Engineer: What surface of the target does this binder cover?

Analyst: A patch of helices and neighboring loops on the ferric uptake regulation protein from Acidobacteriota, mixing aromatic, polar and charged side chains. The minibinder lays two helices across it. All structures and binding effects here are computed predictions, not measurements.

Engineer: The target sequence is: MMREAEDVFHKHLRKVGLKHTEQRDVILRTFVETRDHLSTDELFRLVKKKDAGIGFTTVYRTLKLLTECGLASEVAFHDGVARYEHQFYRRSHHHMVCTNCGSSVEFFSPEIEKVEKDIGKKHHYRTTRHSFQVFGICENCSKAEDNGR

The starting binder, our first lead, is: GLEAELAELKRQFAANLEAHKQIMEPYFYILTKLEQAAMKSGSKKLKKKLERMYKEKFDESNAISAEYLKEFYRLQRLIRETREKIRKAKQ

The two are predicted to dock like this:
């Protein structure tokens, strides 16, 4: 899950012509570890505890970039303050299940998360969670079939 | 009373957070453009100029944020203290 989020983020940075840095990675990891909705200033407070050298502007820019690539969602609370949530631990039900041996692999897809939110909006639901499973044959079982009976 | 005081502190907390977000929006665009331009530059002289401009805007944005962050920490402390007073009053 964390590696998958890092891969999505790093791909986005390359796409928009920005530099991959350790400070941006620290911010991502801190954000994903959080289980609450956070304002930018609240995220900055947490990040400073891990790396005092990271300035507010870096946190602000990183959070905006995470929102652009779908790893963060801006949520407006009743107090009018923008807060940010990640989608990993609340809705982490993306599984690939082998129908032959029952093994499973977890995965993360920002596109599936976006589709779920769009469907919820279309049907006027306030969505709270979803589960997404794909069934198939794992690599080990596929190799056994290819090698014969 | 304490509940009204807590509500006012929460309003001030939200207002400070929104103001901080708004003042930072132009810096996001300026810094992103400068970073992208520096990454694309084939000229060492132009690249160094762009990086200097980036650092000046980066430092400016952090300096502006300092007053909002000071207020953020102050209000967090006051809200925590007021909630504790309310909790003790209910014992």
């Amino acid at each position: 899950m964390m590696r998958e989020a890092e891969d999505v983020f790093h791909k986005h940075l390359r796409k928009v012509g920005l530099k991959h840095t350790e400070q941006r990675d620290v911010i991502l990891r801190t954000f994903v570890e959080t289980r609450d909705h956070l304002s930018t200033d609240e995220l900055f407070r947490l990040v400073k505890k891990k790396d005092a050298g990271i300035g507010f502007t870096t946190v602000y820019r990183t959070l905006k970039l995470l929102t652009e690539c779908g790893l963060a969602s801006e949520v407006a609370f009743h107090d009018g303050v923008a807060r940010y949530e990640h989608q990993f631990y609340r809705r982490s039900h993306h599984h690939m299940v082998c129908t032959n041996c029952g093994s499973s692999v977890e995965f993360f897809s920002p596109e599936i998360e976006k589709v779920e939110k769009d469907i919820g909006k279309k049907h006027h639901y306030r969505t709270t969670r979803h589960s997404f499973q794909v069934f198939g044959i794992c690599e080990n079982c596929s190799k056994a079939e290819d090698n014969g009976r | 009373g304490l509940e009204a005081e807590l509500a006012e502190l929460k309003r001030q907390f939200a207002a400070n957070l929104e103001a901080h977000k708004q003042i930072m929006e132009p810096y996001f665009y300026i810094l992103t453009k400068l970073e992208q331009a520096a990454m694309k530059s084939g000229s060492k002289k132009l690249k160094k100029k762009l990086e200097r401009m980036y650092k000046e805007k980066f430092d400016e944005s952090n300096a502006i944020s300092a007053e909002y962050l000071k207020e953020f920490y102050r209000l967090q402390r006051l809200i925590r203290e007021t909630r504790e007073k309310i909790r003790k009053a209910k014992q």

Binder Leu31 rests against target Arg61. Would the Leu31Met candidate bind less well?

Analyst: Yes, far less well in the prediction. Methionine keeps that contact and also reaches target Thr57, so the contacts don't explain the drop.

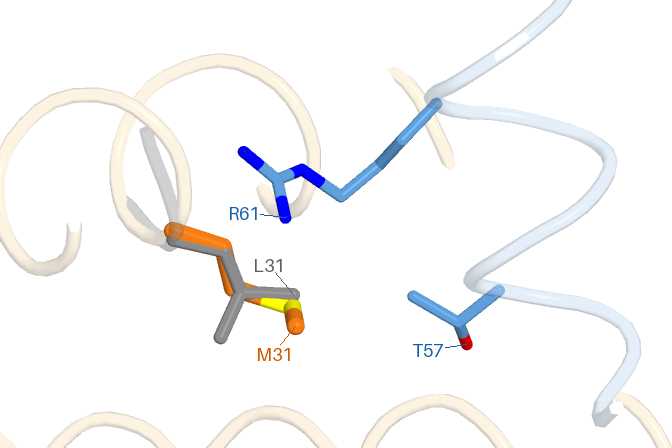
Leu31Met beside target Thr57 and Arg61, with the old side chain gray, the new one orange and target residues blue. Each close-up shows one of several predicted models, with close polar atoms joined by dashes; only those that persist from model to model count as bonds in the text.

Engineer: Binder Lys21 touches target Ala82, and binder Phe28 lies against target Tyr60, Arg61 and Lys64. If Lys21Arg/Phe28Leu/Leu31Glu were built, would it beat the current lead?

Analyst: Probably not; it is predicted to fall short. Leu28 keeps the same partners, Arg21 hydrogen-bonds to target Tyr60, and Glu31 trades target Arg61 for a hydrogen bond to Thr57. Packing lost nearby, including binder Met24 against target Tyr60, may outweigh the new bonds.

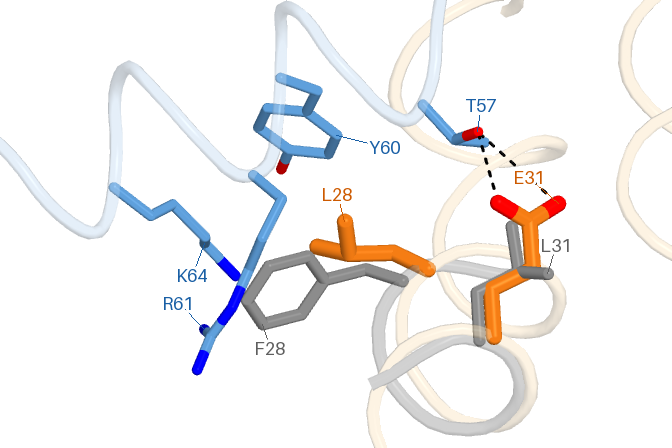
Phe28Leu/Leu31Glu with target Thr57, Tyr60, Arg61 and Lys64.

Engineer: Phe58, on the binder's second helix, leans on target Thr57. Does Phe58Asn make the binder less sticky?

Analyst: No, it is modelled as about equally sticky, and isn't kept. Asparagine only grazes that threonine, suggesting the ring adds little here.

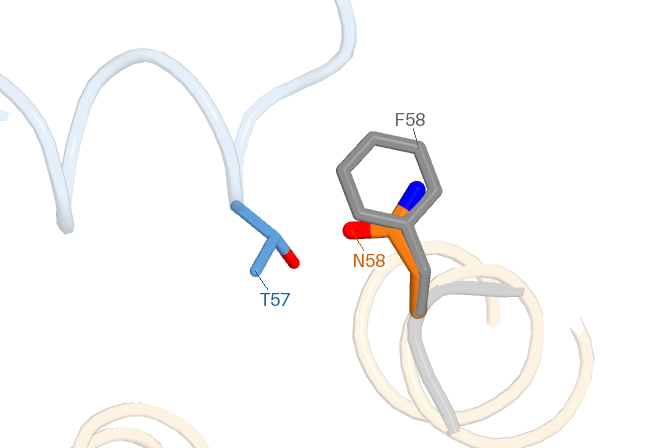
Phe58Asn beside target Thr57.

Engineer: Binder Glu25 hydrogen-bonds to target Tyr60 and forms a salt bridge with Lys64, while binder Ser61 hydrogen-bonds to target Thr57. Is Glu25Gln/Phe58Ser/Ser61Ala harmful or helpful?

Analyst: Very harmful, by prediction. Those bonds vanish and Ser58 has no stable contact. Binder Met24 also loses target Thr57, so stripping that threonine's partners may matter, though no single replacement can be blamed.

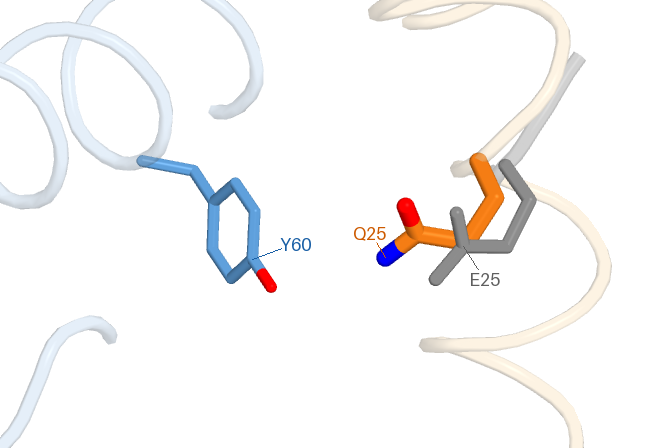
Glu25Gln beside target Tyr60.

Engineer: Binder Glu35 forms salt bridges with target Arg24 and Arg61 and bonds to the Lys19 backbone. Binder Gln36 bonds to the target's Val16 backbone, and both touch its Leu18. Would Glu35Asn/Gln36Trp/Ser61Asp bind less well than the current lead?

Analyst: Yes, predicted binding is far weaker. No reliable bound arrangement emerges, so the new contacts are unknown. Removing a negative charge from between two arginines is one plausible cause.

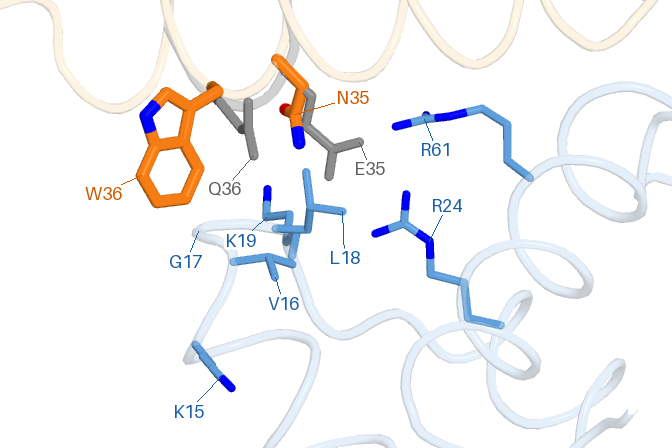
Glu35Asn/Gln36Trp overlaid on the earlier pose, near target Val16, Leu18, Lys19, Arg24 and Arg61.

Engineer: Suppose Gln36Ser alone were built, changing the residue that meets target Val16 and Leu18. Would it beat the current lead?

Analyst: Probably not; they are predicted to be even. The shorter serine merely brushes target Val16, Gly17 and Leu18, so glutamine's hydrogen bond looks dispensable.

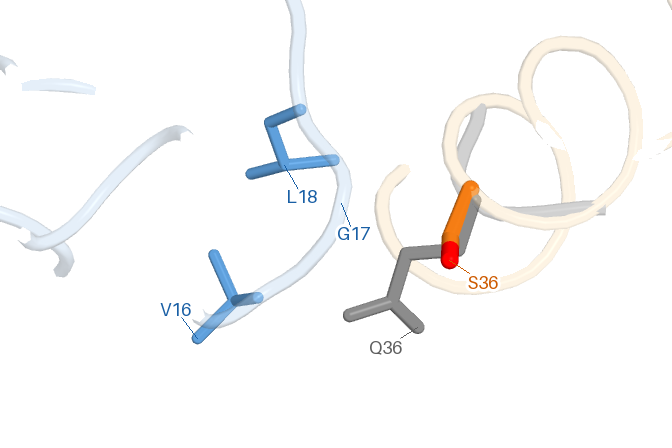
Gln36Ser with target Val16, Gly17 and Leu18.

Engineer: Binder His20 hydrogen-bonds to target Asp41 and touches Phe56. Binder Leu69 contacts both, plus target Phe44. Is His20Gln/Leu31Lys/Leu69Phe less sticky?

Analyst: Yes, much less in the model, with no trustworthy placement on the target. Phenylalanine might crowd the aromatic patch, or lysine might repel target Arg61, but both are conjecture.

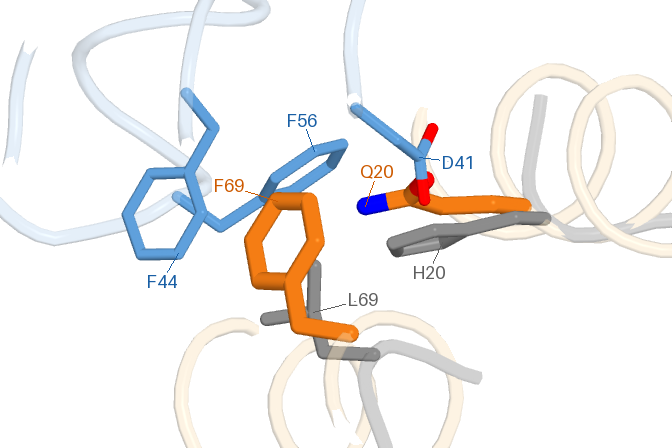
His20Gln/Leu69Phe overlaid on the earlier pose, near target Asp41, Phe44 and Phe56.

Engineer: Binder Asn16 has no stable contact, while Phe28 and Leu31 both touch target Arg61. Is Asn16Leu/Phe28Asn/Leu31Met harmful or helpful?

Analyst: Helpful, the prediction says, and it becomes the current lead. Asn28 gives up target Tyr60 and Lys64 but hydrogen-bonds to Arg61. Met31 touches target Thr57 and Arg61, and Leu16 has no regular partner. Elsewhere, binder Phe13 and Phe72 gain target Val81, while binder His20 loses its hydrogen bond. Since Leu31Met alone does badly, context matters: perhaps a smaller residue at 28 lets methionine settle.

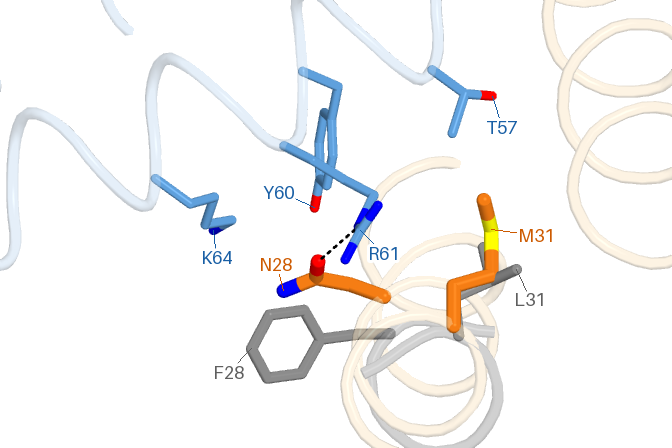
Phe28Asn/Leu31Met with target Thr57, Tyr60, Arg61 and Lys64.

Engineer: Lys88, near the binder's end, makes no lasting target contact. Would Lys88Tyr bind less well than the current lead?

Analyst: No, about as well by computation. Tyrosine finds no partner either, which probably explains it.

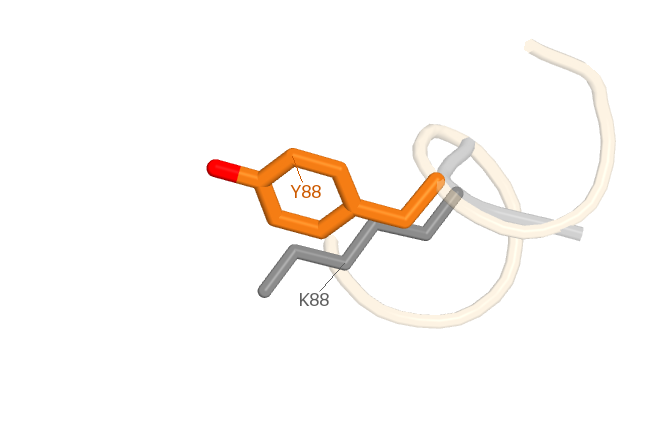
Lys88Tyr, with no target residue close enough to draw.

Engineer: Binder Phe13 and Leu17 touch target Val81, with Leu17 also on target Gly80. Binder Glu25 now only skims target Tyr60. If built, would Phe13Tyr/Leu17Met/Glu25Arg beat the current lead?

Analyst: Probably not; it is expected to fall short. Tyr13 adds a hydrogen bond to target Asp41, but Met17 loses target Gly80, Arg25 holds nothing, and binder Phe72 leaves target Val81. Looser packing on that loop may be the cost.

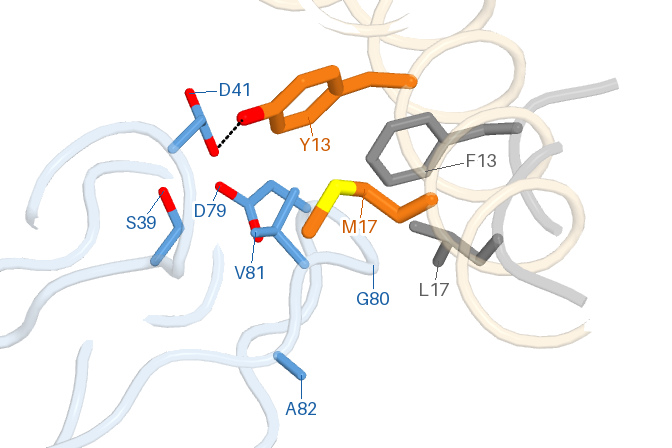
Phe13Tyr/Leu17Met with target Asp41, Gly80 and Val81.

Engineer: Binder Phe58 still rests on target Thr57. In the current lead, does Phe58Asn reduce stickiness?

Analyst: No, it is predicted to be stickier, and is carried forward. Asn58 only skims target Thr57 and Thr58, so the contacts don't account for the gain. A replacement that is neutral in one background can help in another.

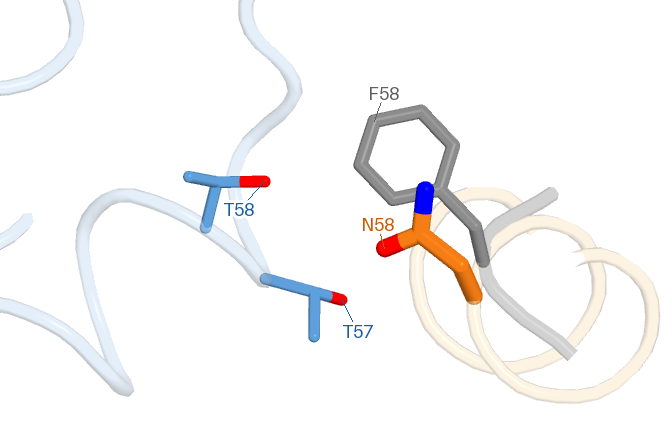
Phe58Asn with target Thr57 and Thr58.

Engineer: Binder Met39 touches target Lys19, binder Tyr54 hydrogen-bonds to target Arg61, and binder Lys90 touches target Gly148. Is Met39Gln/Tyr54Ala/Lys90Arg harmful or helpful?

Analyst: Neither, as modelled, so the current lead stays. Gln39 keeps its contact and Arg90 adds target Asn147. Ala54 loses the bond, and binder Glu35 loses its backbone bond. Target Arg61 may have enough other partners to spare the tyrosine.

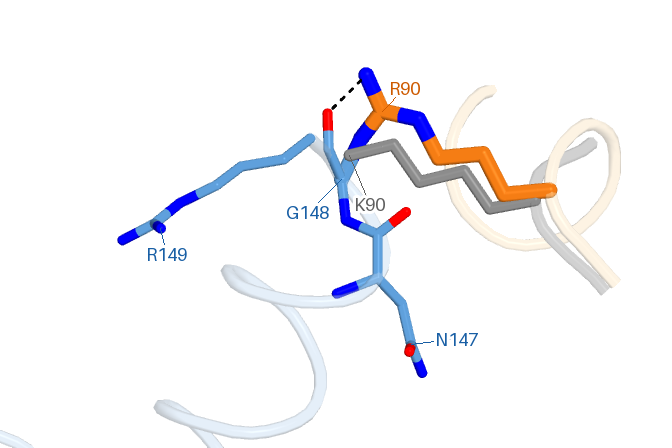
Lys90Arg with target Asn147, Gly148 and Arg149.

Engineer: Binder Lys10 and Pro26 lack stable contacts. Binder Asn62 hydrogen-bonds to the backbone of target Phe56 and Thr57, and to the threonine's side chain. Would Lys10Glu/Pro26Ala/Asn62Asp bind less well?

Analyst: No, it is predicted to bind better, and all three enter the current lead. Asp62 keeps those bonds, adds a backbone bond with target Thr57 and touches Gly55. Binder Met24 regains target Phe56. A carboxylate suits the exposed backbone NH groups where a target helix begins, which may explain the gain. Removing proline could also steady the binder's first helix.

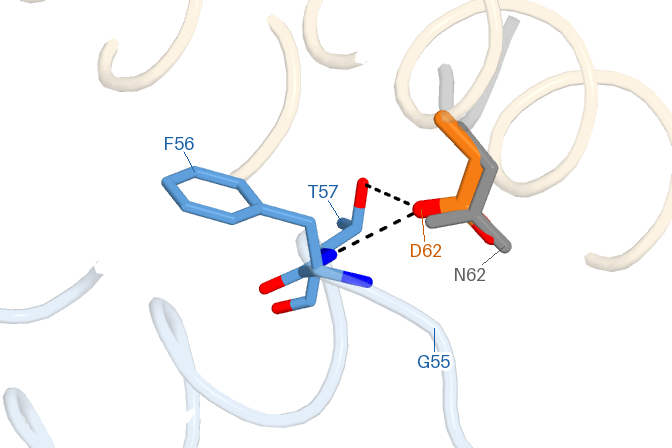
Asn62Asp with target Gly55, Phe56 and Thr57.

Engineer: Phe13Asn/Glu35Trp/Asp62Met changes the residues facing target Val81, the two arginines and that helix start. If built, would it beat the current lead?

Analyst: Probably not; it falls far short in the prediction, without a dependable pose. Losing both carboxylates to bulky neutral groups plausibly dismantles two polar anchors.

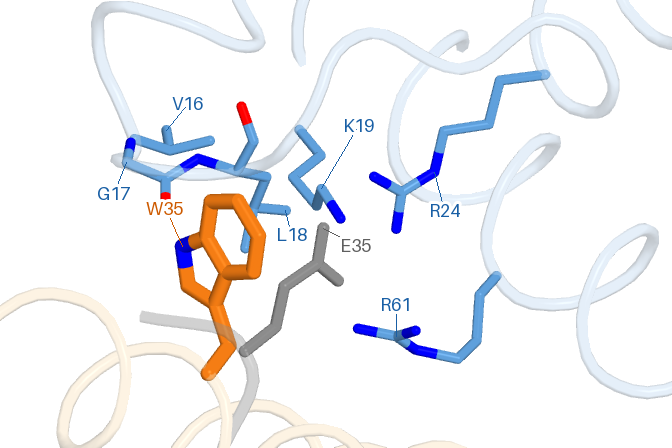
Glu35Trp overlaid on the earlier pose, near target Leu18, Lys19, Arg24 and Arg61.

Engineer: Binder Phe72 touches target Asp41 and shares target Val81 with binder Phe13. Is Phe13Met/Asp62Asn/Phe72Val less sticky?

Analyst: Yes, computed stickiness drops. Met13 and Val72 lose hold of the target, and Asn62 lacks aspartate's extra contacts. The missing rings, the missing charge or both could be responsible.

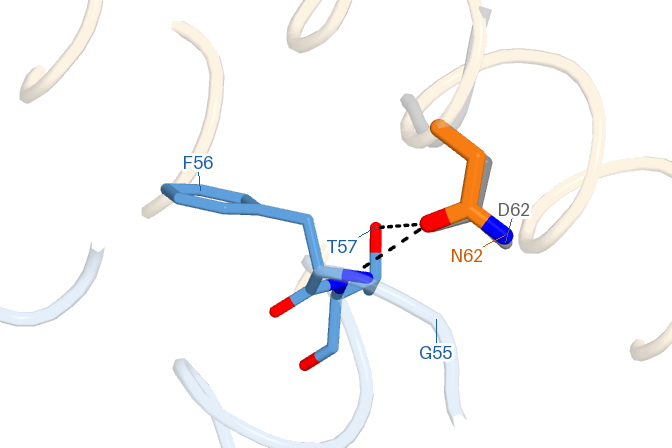
Asp62Asn with target Gly55, Phe56 and Thr57.

Engineer: Binder Asn58 just grazes target Thr57 and Thr58. Is Asn58Asp harmful or helpful?

Analyst: Neither, by prediction. Aspartate sits just as loosely, so its charge probably has little to act on.

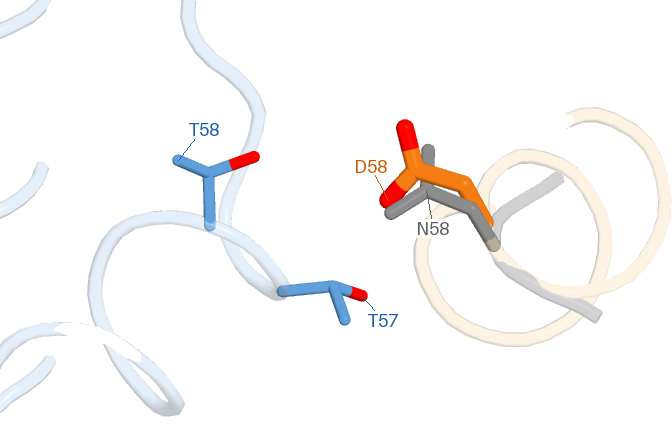
Asn58Asp with target Thr57 and Thr58.

Engineer: Binder Ala14 and Ala19 have no regular partners, and Glu25 brushes target Tyr60. Would Ala14Phe/Ala19Ser/Glu25Gln bind less well?

Analyst: No, it is expected to bind about as well. Phe14 reaches target Asp79 and Gly80, Ser19 stays free, and Gln25 still brushes the tyrosine. Extra contact at the rim seems to buy little.

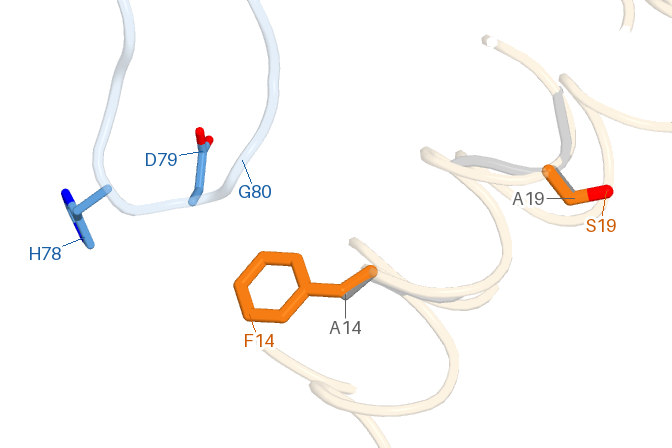
Ala14Phe/Ala19Ser with target His78, Asp79 and Gly80.

Engineer: Binder Tyr73 hydrogen-bonds to target Asp41, while binder Glu3 and Lys90 currently hold nothing. If Glu3Gln/Tyr73Phe/Lys90Leu were built, would it beat the current lead?

Analyst: Probably not; the model has them even. Phe73 touches the aspartate without bonding, Gln3 bonds to the target's Gly148 backbone, and Leu90 meets target Asn147. Either the hydroxyl matters little or those new contacts offset its loss.

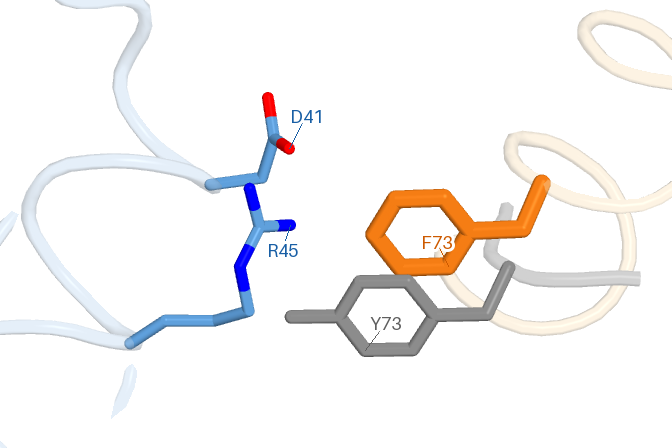
Tyr73Phe with target Asp41 and Arg45.

Engineer: Binder His20 and Ser65 sit against target Phe56, and binder Glu35 still pairs with both arginines. Does His20Tyr/Glu35Leu/Ser65Leu make the binder less sticky?

Analyst: Yes, far less in the prediction, and its position on the target is uncertain. Leucine cannot form salt bridges, and larger side chains may crowd target Phe56.

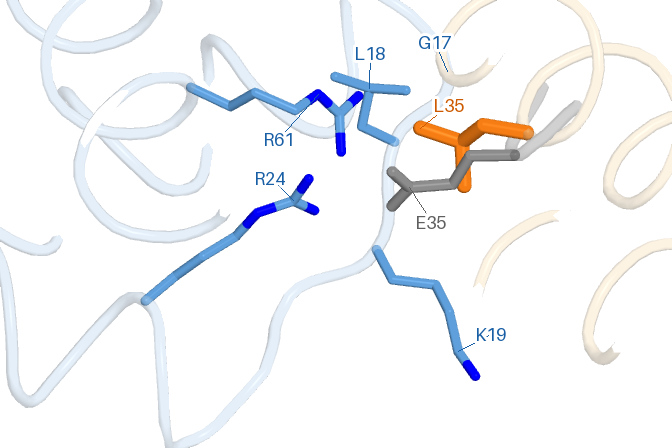
Glu35Leu overlaid on the earlier pose, near target Leu18, Lys19, Arg24 and Arg61.

Engineer: Which design comes out best overall?

Analyst: The one carrying Lys10Glu/Asn16Leu/Pro26Ala/Phe28Asn/Leu31Met/Phe58Asn/Asn62Asp. It is predicted to bind far better than the start, with a confidently modelled interface. Its sequence is: GLEAELAELERQFAALLEAHKQIMEAYNYIMTKLEQAAMKSGSKKLKKKLERMYKEKNDESDAISAEYLKEFYRLQRLIRETREKIRKAKQ

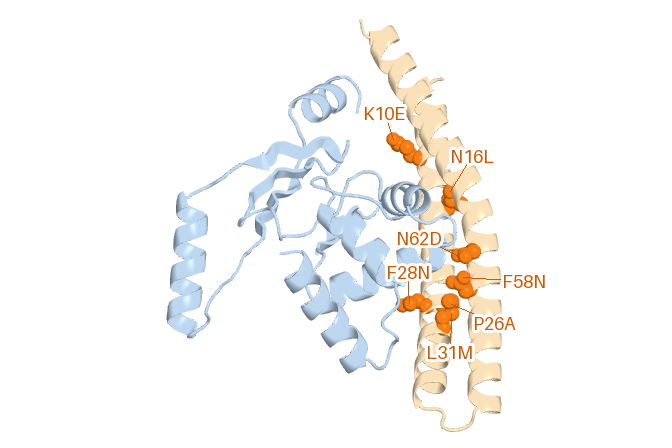
The final complex, with the target pale blue, the binder pale orange and side chains that differ from the start as orange spheres.

Engineer: So what does this target want from a binder?

Analyst: The predictions favor two acidic anchors: binder Glu35 between target Arg24 and Arg61, and binder Asp62 at the helix start formed by target Phe56 and Thr57. Around them, they favor small polar side chains, with binder Asn28 bonding to target Arg61 and binder Ser61 to target Thr57. Met31 fares well only alongside Asn28 and Leu16, and in that setting asparagine or aspartate suits position 58 better than phenylalanine.

For packing, they favor binder Phe13, Leu17 and Phe72 around target Val81, and binder His20, Met24, Ser65 and Leu69 around target Phe56. They disfavor candidates that remove the charge at 35, drop the rings at 13 and 72, or add bulk around target Phe56, although that evidence comes from combined replacements. Added contacts at the rim or the target's tail bring no predicted gain.